Mutations in a nanobody directed at a pyridoxamine 5'-phosphate oxidase family protein

The target is a pyridoxamine 5'-phosphate oxidase family protein from Actinomycetes.

Target sequence: MTGARLTELGRDEALKLLGSVELGRIVFTEHALPAIRPVNHIVDDEDVIIRSHTGAALTSSVDTVVAYEADDIDPRTHTGWSVIITGIARKVTDEAAIARYERALQPWVDRSMDQVLRIHAEFVTGFTLTGGPRG

Starting nanobody, numbered sequentially along its chain: QVQLVESGGGLVQPGGRLRLSCAASGFRYSSGYLQWYRQSPGTERELVAAIRFYNGNADYGDSVKGRFTISRDNAKTTVYLEMNSLKPEDTATYYCSAFRGATDYWGRGTQVTVSS

Computed backbone of the complex, before any changes:
């Protein structure tokens, strides 16, 4: 008997869980190779918002299809959840929106030359791991 | 449509406490963050505290850290600001704020006055 039960998440529940943590990973293609970078995020409606520090690391993701993953799995019990969204990463250019998102991501840090990216959750997949019967 | 309504302000002596409430509606997954700001006449608005609706993680400004606590109810429709050890410098109009997409939403504010 397995010790875990895997249940697929609906879109609403997956986006809710995604918004409940602050760290995830953007997955994109860089020079024809897969690249993965940990970043902080928030969820605004059905969009994932991330802040990219100045540098080339995320420039290749702009205007491309990316995946974004976050999870909260307890390593001792192997229970929790994982969510992946897929969509196009777009640079946020509206100054008022940038200011709002920077405050939400890092409320007491002065604004820098960082980019704010928005990824609309075009496709959402996710699952929960719950404890199986063991006793 | 997002709506925010503050309450709980009032007059209190130095060293006292107050609890502010912000009743929030119209959220989905949007803006997992609600923020409290304060403003005295002739000054810029100051960010006081922020909370993520769904997990309760909170951040505070240096001037209130250790004295103020932000929290949410179990239904995730009301956010509270517990203010302890109040000082005259805490006198201000307190606003809760959130955003959804390109729009900032603000409550009408609630006055807190700390004086002898």
């Amino acid at each position: 008997m397995t010790g875990a039960r895997l249940t697929e998440l609906g879109r609403d529940e997956a986006l809710k869980l995604l918004g409940s943590v602050e760290l995830g990973r953007i997955v994109f293609t860089e020079h024809a190779l897969p690249a993965i970078r940990p970043v902080n995020h928030i969820v605004d409606d059905e969009d994932v918002i991330i802040r990219s520090h100045t540098g080339a690391a995320l420039t290749s993701s702009v205007d491309t299809v990316v995946a974004y993953e976050a999870d909260d799995i307890d390593p001792r019990t192997h229970t929790g959840w994982s969510v992946i969204i897929t969509g196009i990463a777009r640079k946020v250019t509206d100054e008022a929106a940038i200011a709002r998102y920077e405050r939400a991501l890092q409320p007491w840090v002065d604004r820098s030359m960082d980019q704010v990216l928005r990824i609309h959750a075009e496709f959402v997949t996710g699952f929960t791991l719950t404890g199986g019967p063991r006793g | 449509q997002v709506q925010l309504v503050e309450s709980g302000g009032g007059l209190v002596q130095p060293g006292g406490r107050l609890r502010l409430s912000c009743a929030a509606s119209g959220f989905r997954y949007s803006s997992g963050y609600l923020q409290w700001y304060r403003q005295s006449p002739g000054t810029e608005r100051e960010l006081v505290a922020a909370i993520r609706f769904y997990n309760g993680n909170a951040d505070y400004g240096d001037s209130v850290k250790g004295r103020f606590t932000i929290s949410r109810d179990n239904a995730k429709t009301t956010v509270y600001l517990e203010m302890n050890s109040l000082k005259p410098e805490d006198t201000a109009t307190y606003y809760c704020s959130a955003f959804r997409g390109a729009t900032d939403y603000w409550g009408r504010g609630t006055q807190v006055t700390v004086s002898s």

All structures and binding effects described here are inferred by computation, not measured.

Candidate 1. For p.Ser31Arg, the predicted direction of binding to the target is downward. Ser31, in the binder's CDR1 loop, makes a backbone-to-backbone hydrogen bond with target Val43, whereas the mutant has no reliably modelled position on the target. Backbones this close may leave too little room for a long, charged side chain. The starting design remains the baseline.

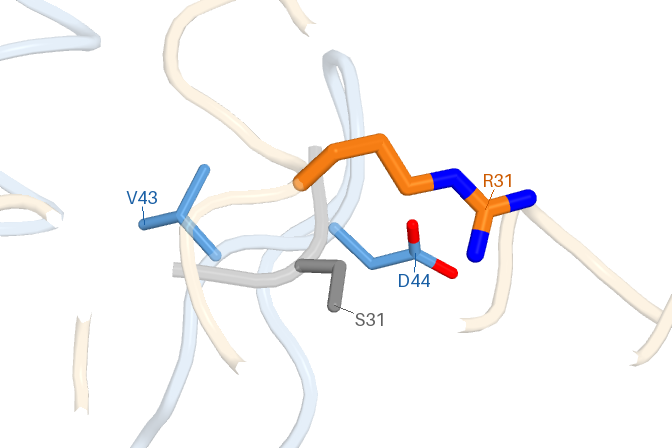
The p.Ser31Arg site, with the old side chain in gray, the new one in orange, and target Val43 and Asp44 in blue. Dashes in these pictures mark polar contacts in a single prediction; the description keeps to bonds found in a majority of the models.

Candidate 2. If the binder carries p.Asp104Trp, it is predicted to bind more strongly. In CDR3, Asp104 rests against target Arg100 and forms a salt bridge with it. Tryptophan gives up that charge pair, but hydrogen-bonds to the same residue's backbone and lies across target Arg100, Arg103 and Ala104. The broad indole ring probably covers this helical surface better than a small carboxylate can. Elsewhere, binder Ala50 gains contact with target Trp108, and binder Ala102 with target Tyr101. This candidate becomes the baseline.

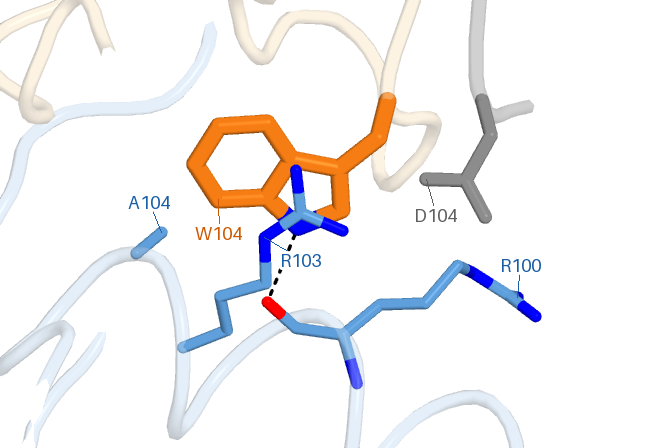
The p.Asp104Trp site with target Arg100, Arg103 and Ala104.

Candidate 3. Modelled binding to the target, given p.Phe99Trp, drops sharply. Phe99 of CDR3 sits among target Ile42, Asp44, Arg100, Tyr101 and Ala104, between a strand and a helix. With tryptophan, no dependable complex emerges, which suggests that this space fits a phenyl ring too closely to accept an indole. The baseline keeps Phe99.

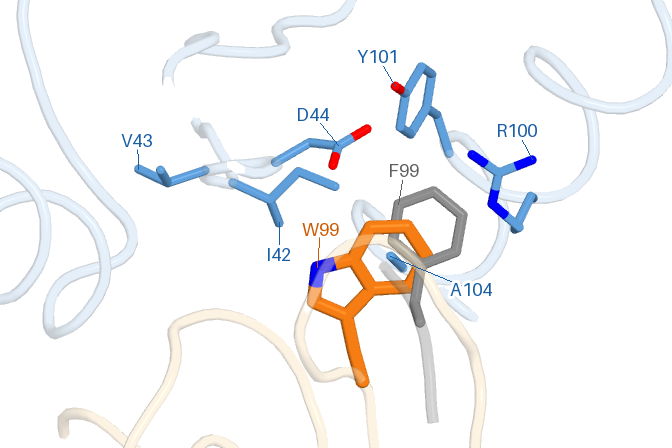
The p.Phe99Trp site with target Ile42, Val43, Asp44, Arg100, Tyr101 and Ala104.

Candidate 4. Binding under p.Arg28Asp/p.Tyr54Thr is predicted to be severely impaired. In the baseline, Arg28 of CDR1 forms a salt bridge with target Asp12, and Tyr54 of CDR2 lies against target Lys16 and Ser20. The double mutant's placement is uncertain. Aspartate could turn attraction into repulsion, and threonine may be too short to replace the ring, but the two effects cannot be separated. Neither mutation is kept.

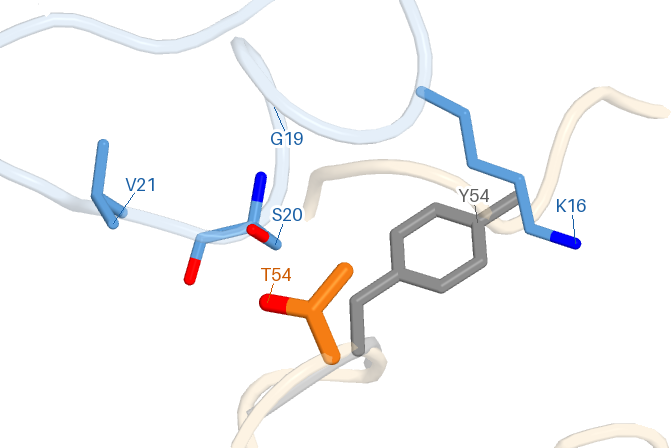
The p.Tyr54Thr mutation, overlaid on the earlier design's pose, with target Lys16, Gly19, Ser20 and Val21.

Candidate 5. For p.Arg52Tyr, the computed direction of binding is steeply downward. Arg52 of CDR2 lies alongside target Glu22 and pairs with its charge, while the tyrosine variant settles into no clear binding mode. The lost charge may contribute, as may the difficulty of fitting a rigid, bulky ring into this polar site. The baseline is unchanged.

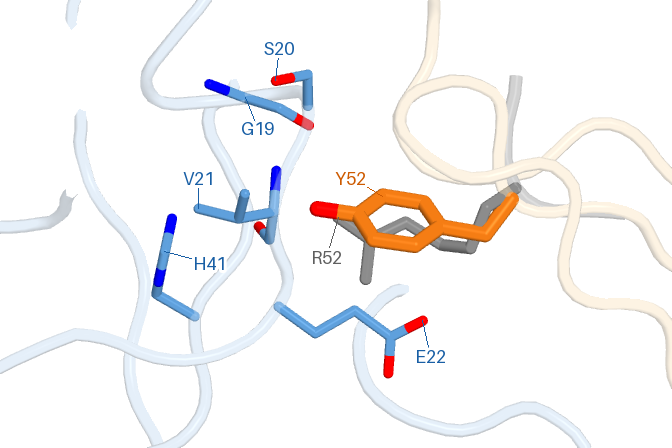
The p.Arg52Tyr mutation, overlaid on the earlier pose, with target Gly19, Ser20, Val21, Glu22 and His41.

Candidate 6. If the binder carries p.Trp104Tyr, it is expected to bind less strongly. Tyrosine still touches target Arg100 and Arg103, but lacks tryptophan's contact with target Ala104 and its hydrogen bond to the helix backbone. Binder Leu47 also loses contact with target Pro107, and binder Phe99 with target Ile42. The smaller aromatic ring appears to do only part of the indole's work, and Trp104 stays.

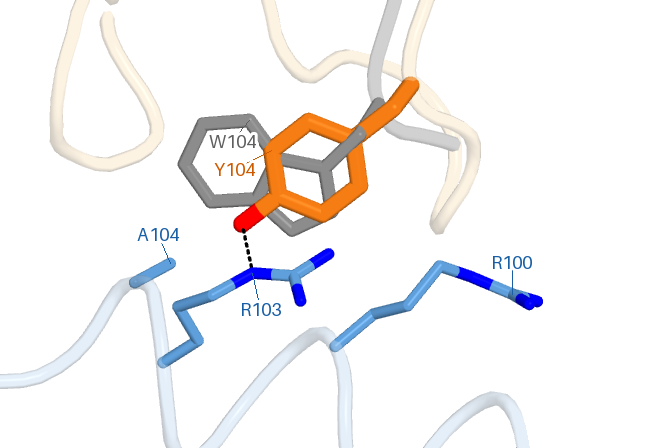
The p.Trp104Tyr site with target Arg100, Arg103 and Ala104.

Candidate 7. Predicted binding, given p.Tyr29Ile, falls far below that of the baseline. Tyr29 of CDR1 hydrogen-bonds to target Asp12 and nestles against it and target Leu15, Asp45 and Glu46. No trustworthy arrangement is found for the mutant. Isoleucine has neither a flat ring nor a hydroxyl, so it is probably a poor match for this largely acidic patch. Tyr29 is retained.

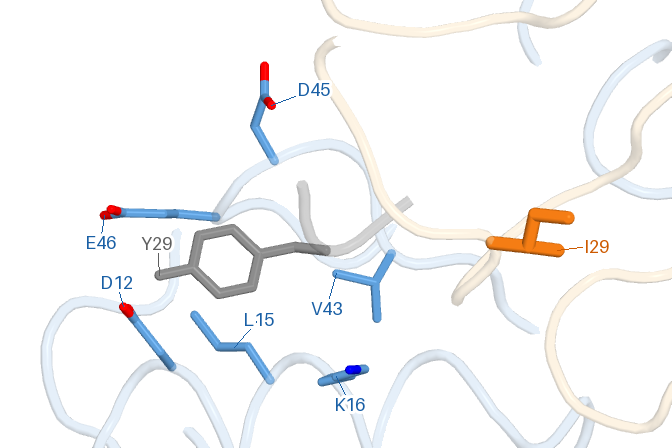
The p.Tyr29Ile mutation, overlaid on the earlier pose, with target Asp12, Leu15, Asp45 and Glu46.

Candidate 8. Binding under p.Asp59Met is greatly impaired in the prediction. Asp59 of CDR2 touches Trp108 in a target loop, and the methionine variant cannot be positioned with confidence. Methionine is usually a good neighbor for an aromatic ring, so this contact does not explain the loss. The mutation is dropped.

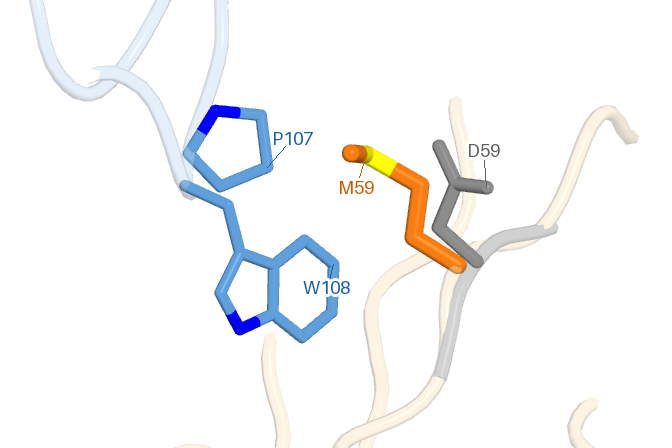
The p.Asp59Met mutation, overlaid on the earlier pose, with target Pro107 and Trp108.

Candidate 9. For p.Phe99Tyr, predicted binding moves sharply downward. The mutation adds only a hydroxyl to the ring lodged among target Ile42, Asp44, Arg100, Tyr101 and Ala104, yet the complex is no longer well defined. The site may lack either the room for that group or a hydrogen-bond partner to offset its burial. Phenylalanine stays in the baseline.

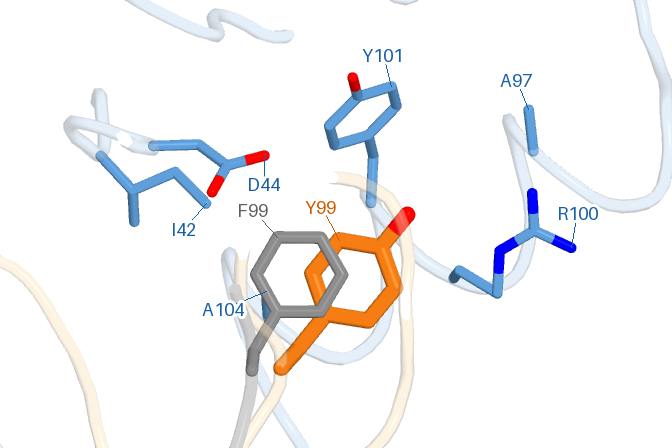
The p.Phe99Tyr mutation, overlaid on the earlier pose, with target Ile42, Asp44, Ala97, Arg100, Tyr101 and Ala104.

Candidate 10. If the binder carries p.Ala50Met/p.Phe99Ile, it is predicted to bind much less strongly. Ala50 of CDR2 touches target Trp108, and binder Phe99 spans the target's strand and helix, but the mutant's contacts cannot be reliably assigned. Methionine may crowd the tryptophan, and branched isoleucine may fill the phenyl ring's space poorly. Either or both could be responsible, and neither is carried forward.

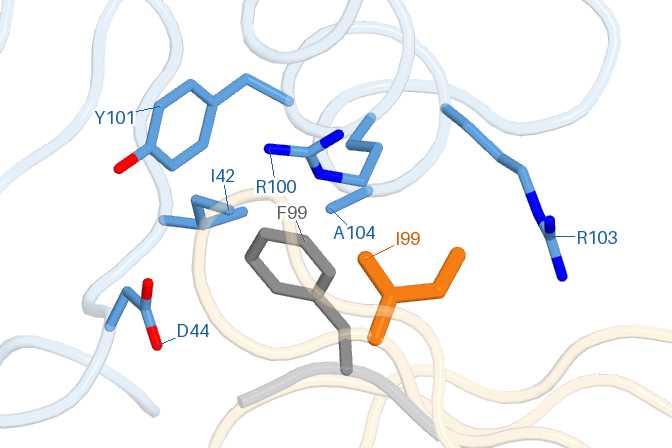
The p.Phe99Ile mutation, overlaid on the earlier pose, with target Ile42, Asp44, Arg100, Tyr101 and Ala104.

Candidate 11. Computed binding, given p.Asp59Ile, drops steeply. Replacing the aspartate beside target Trp108 again leaves the binder without a convincing placement. Since both a flexible and a branched hydrophobic residue fare badly, the position seems to need something of aspartate's polarity or compact size. Asp59 remains.

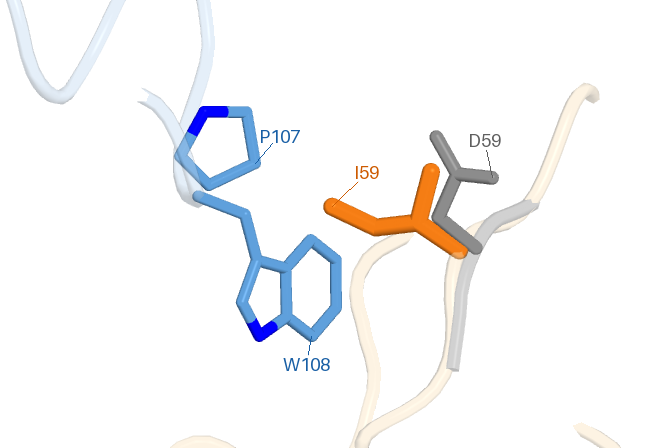
The p.Asp59Ile mutation, overlaid on the earlier pose, with target Pro107 and Trp108.

Candidate 12. Binding under p.Trp104Met is expected to be greatly impaired. Binder Trp104 covers target Arg100, Arg103 and Ala104, whereas the methionine variant yields no dependable interface. Methionine's side chain has no ring and cannot donate a hydrogen bond to the target backbone, so hydrophobicity alone appears insufficient here. The baseline keeps tryptophan.

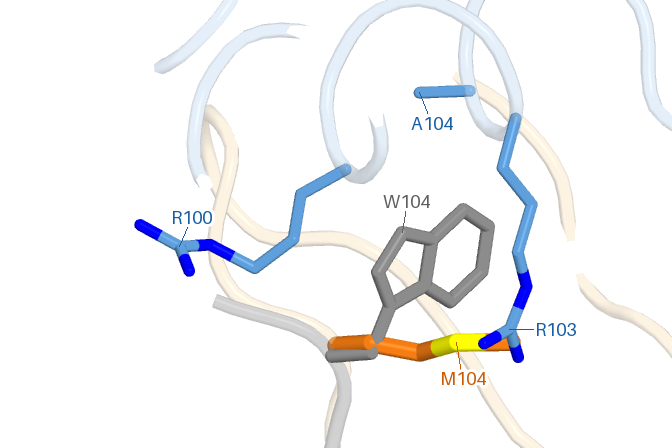
The p.Trp104Met mutation, overlaid on the earlier pose, with target Arg100, Arg103 and Ala104.

Candidate 13. For p.Asn57Lys/p.Thr103Asp, the predicted direction of binding is upward. Asn57 of CDR2 only grazes target Glu22, while lysine lies against it and forms a salt bridge. Likewise, Thr103 of CDR3 scarcely reaches target Arg100, while aspartate pairs with its charge. Binder Gln35 and Arg52 gain hydrogen bonds to the backbones of target Arg103 and His41, respectively, and binder Tyr54 meets target Gly19, although binder Ser31 loses its bond to target Val43. Complementary charges plausibly account for the gain, but neither mutation can be credited alone. Both join Trp104 in the new baseline.

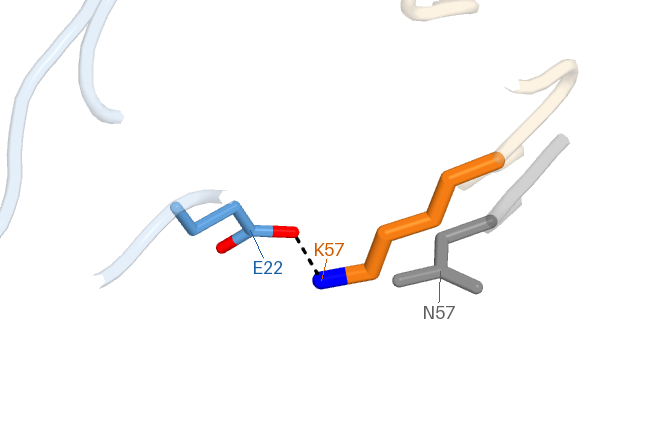
The p.Asn57Lys site with target Glu22.

Candidate 14. If this new baseline receives p.Phe99Trp, it is predicted to bind far less strongly. Binder Phe99 now contacts target Asp44, Arg100, Tyr101 and Ala104, and the larger ring once more leaves the bound geometry unresolved. The added charge pairs apparently do not make the site more tolerant of bulk. The mutation is set aside.

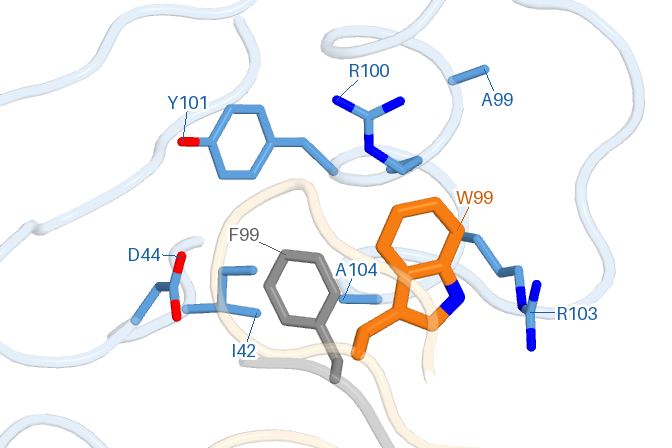
The p.Phe99Trp mutation, overlaid on the earlier pose, with target Ile42, Asp44, Arg100, Tyr101 and Ala104.

Candidate 15. Modelled binding, given p.Gly56Leu/p.Trp104Asp, drops by a wide margin. Gly56 of CDR2 has no consistent contact with the target, while binder Trp104 lies along the target helix and hydrogen-bonds to it. The double mutant cannot be placed reliably. Restoring aspartate reverses the favorable mutation of candidate 2 and probably contributes. Leucine might also strain CDR2, but its effect is not isolated. The baseline stands.

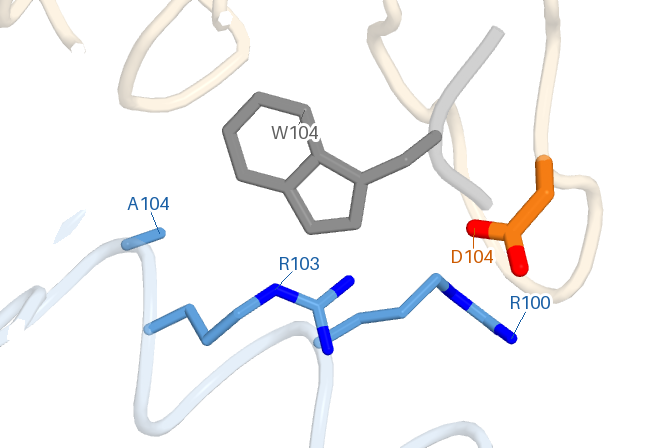
The p.Trp104Asp site with target Arg100, Arg103 and Ala104.

Candidate 16. Binding under p.Tyr33Trp is predicted to be severely impaired. In the baseline, Tyr33 of CDR1 leans on target Ile42 and hydrogen-bonds to the backbone of target Val43. The mutant gives no well-defined complex. Tryptophan is wider and carries its hydrogen-bond donor in a different place, so it probably cannot meet this strand in the same way. Tyr33 is kept.

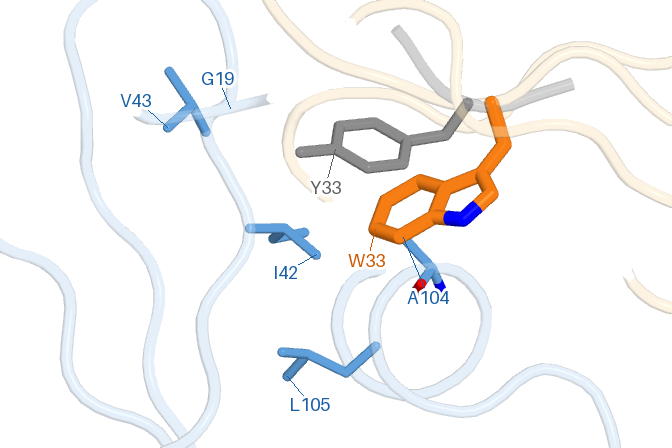
The p.Tyr33Trp mutation, overlaid on the earlier pose, with target Gly19, Ile42, Val43, Ala104 and Leu105.

Candidate 17. For p.Arg52Asn, the computed direction of binding is upward. At this stage binder Arg52 touches target Glu22 without a salt bridge and hydrogen-bonds to the backbone of target His41. Asparagine bonds to the backbone of target Gly19 instead. Binder Tyr54 gains contact with target Val43 and a hydrogen bond to its backbone, and binder Asp59 gains a hydrogen bond to target Trp108. Salt bridges are lost between binder Lys57 and target Glu22, and between binder Arg100 and target Asp45. A short polar residue, unlike arginine or tyrosine, may let CDR2 settle closely enough to outweigh those losses. The mutation is carried forward.

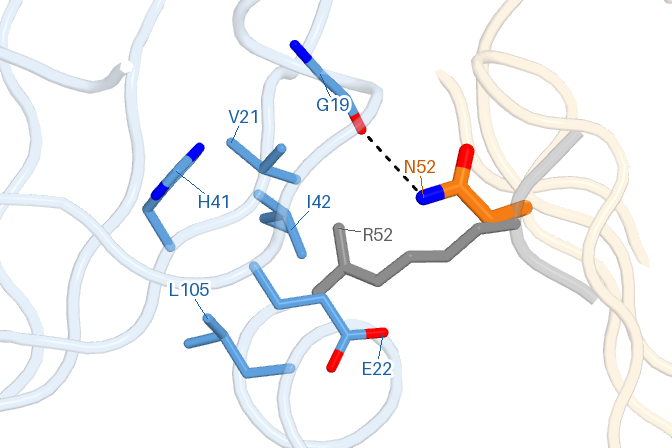
The p.Arg52Asn site with target Gly19, Val21, Glu22, His41, Ile42 and Leu105.

The best design overall is candidate 17, which carries p.Arg52Asn/p.Asn57Lys/p.Thr103Asp/p.Asp104Trp. It is predicted to bind far better than the starting nanobody, and its interface is modelled with confidence.

Final sequence: QVQLVESGGGLVQPGGRLRLSCAASGFRYSSGYLQWYRQSPGTERELVAAINFYNGKADYGDSVKGRFTISRDNAKTTVYLEMNSLKPEDTATYYCSAFRGADWYWGRGTQVTVSS

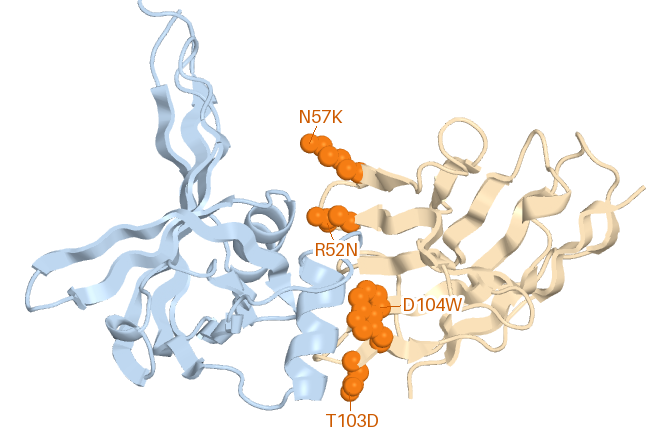
The whole final complex, with the target in pale blue, the binder in pale orange, and side chains that differ from the start as orange spheres.

Against this target, the predictions favor a CDR3 that covers the helix bearing target Arg100 to Ala104 with well-fitted aromatic rings: phenylalanine at binder position 99 and tryptophan at 104. Beside them, binder Asp103 pairs with target Arg100, and the backbones of binder Gly101 and Ala102 hydrogen-bond to target Asp44. Binder Gln35 and Tyr37 engage target Arg103, while the framework's Leu47 meets target Pro107 and Trp108. Binder Asp103 and Lys57 are supported only as a pair, and only the aspartate keeps its salt bridge in the final model.

In CDR1 and CDR2, the predictions favor side chains that can hydrogen-bond, mostly to the target's backbone. Binder Tyr33 and Tyr54 reach target Val43, the short amides of binder Asn52 and Asn55 reach target Gly19 and Ser20, and binder Asp59 bonds to target Trp108. Binder Arg28 and Tyr29 are not among the final contacts, but the earlier candidates argue for caution in replacing them.

The predictions disfavor a larger or hydroxylated ring at binder position 99, any of tyrosine, methionine or aspartate at 104, methionine or isoleucine at 59, and the bulky Arg31, Trp33 and Tyr52. Close fit and well-placed hydrogen bonds appear to matter more than preserving every salt bridge.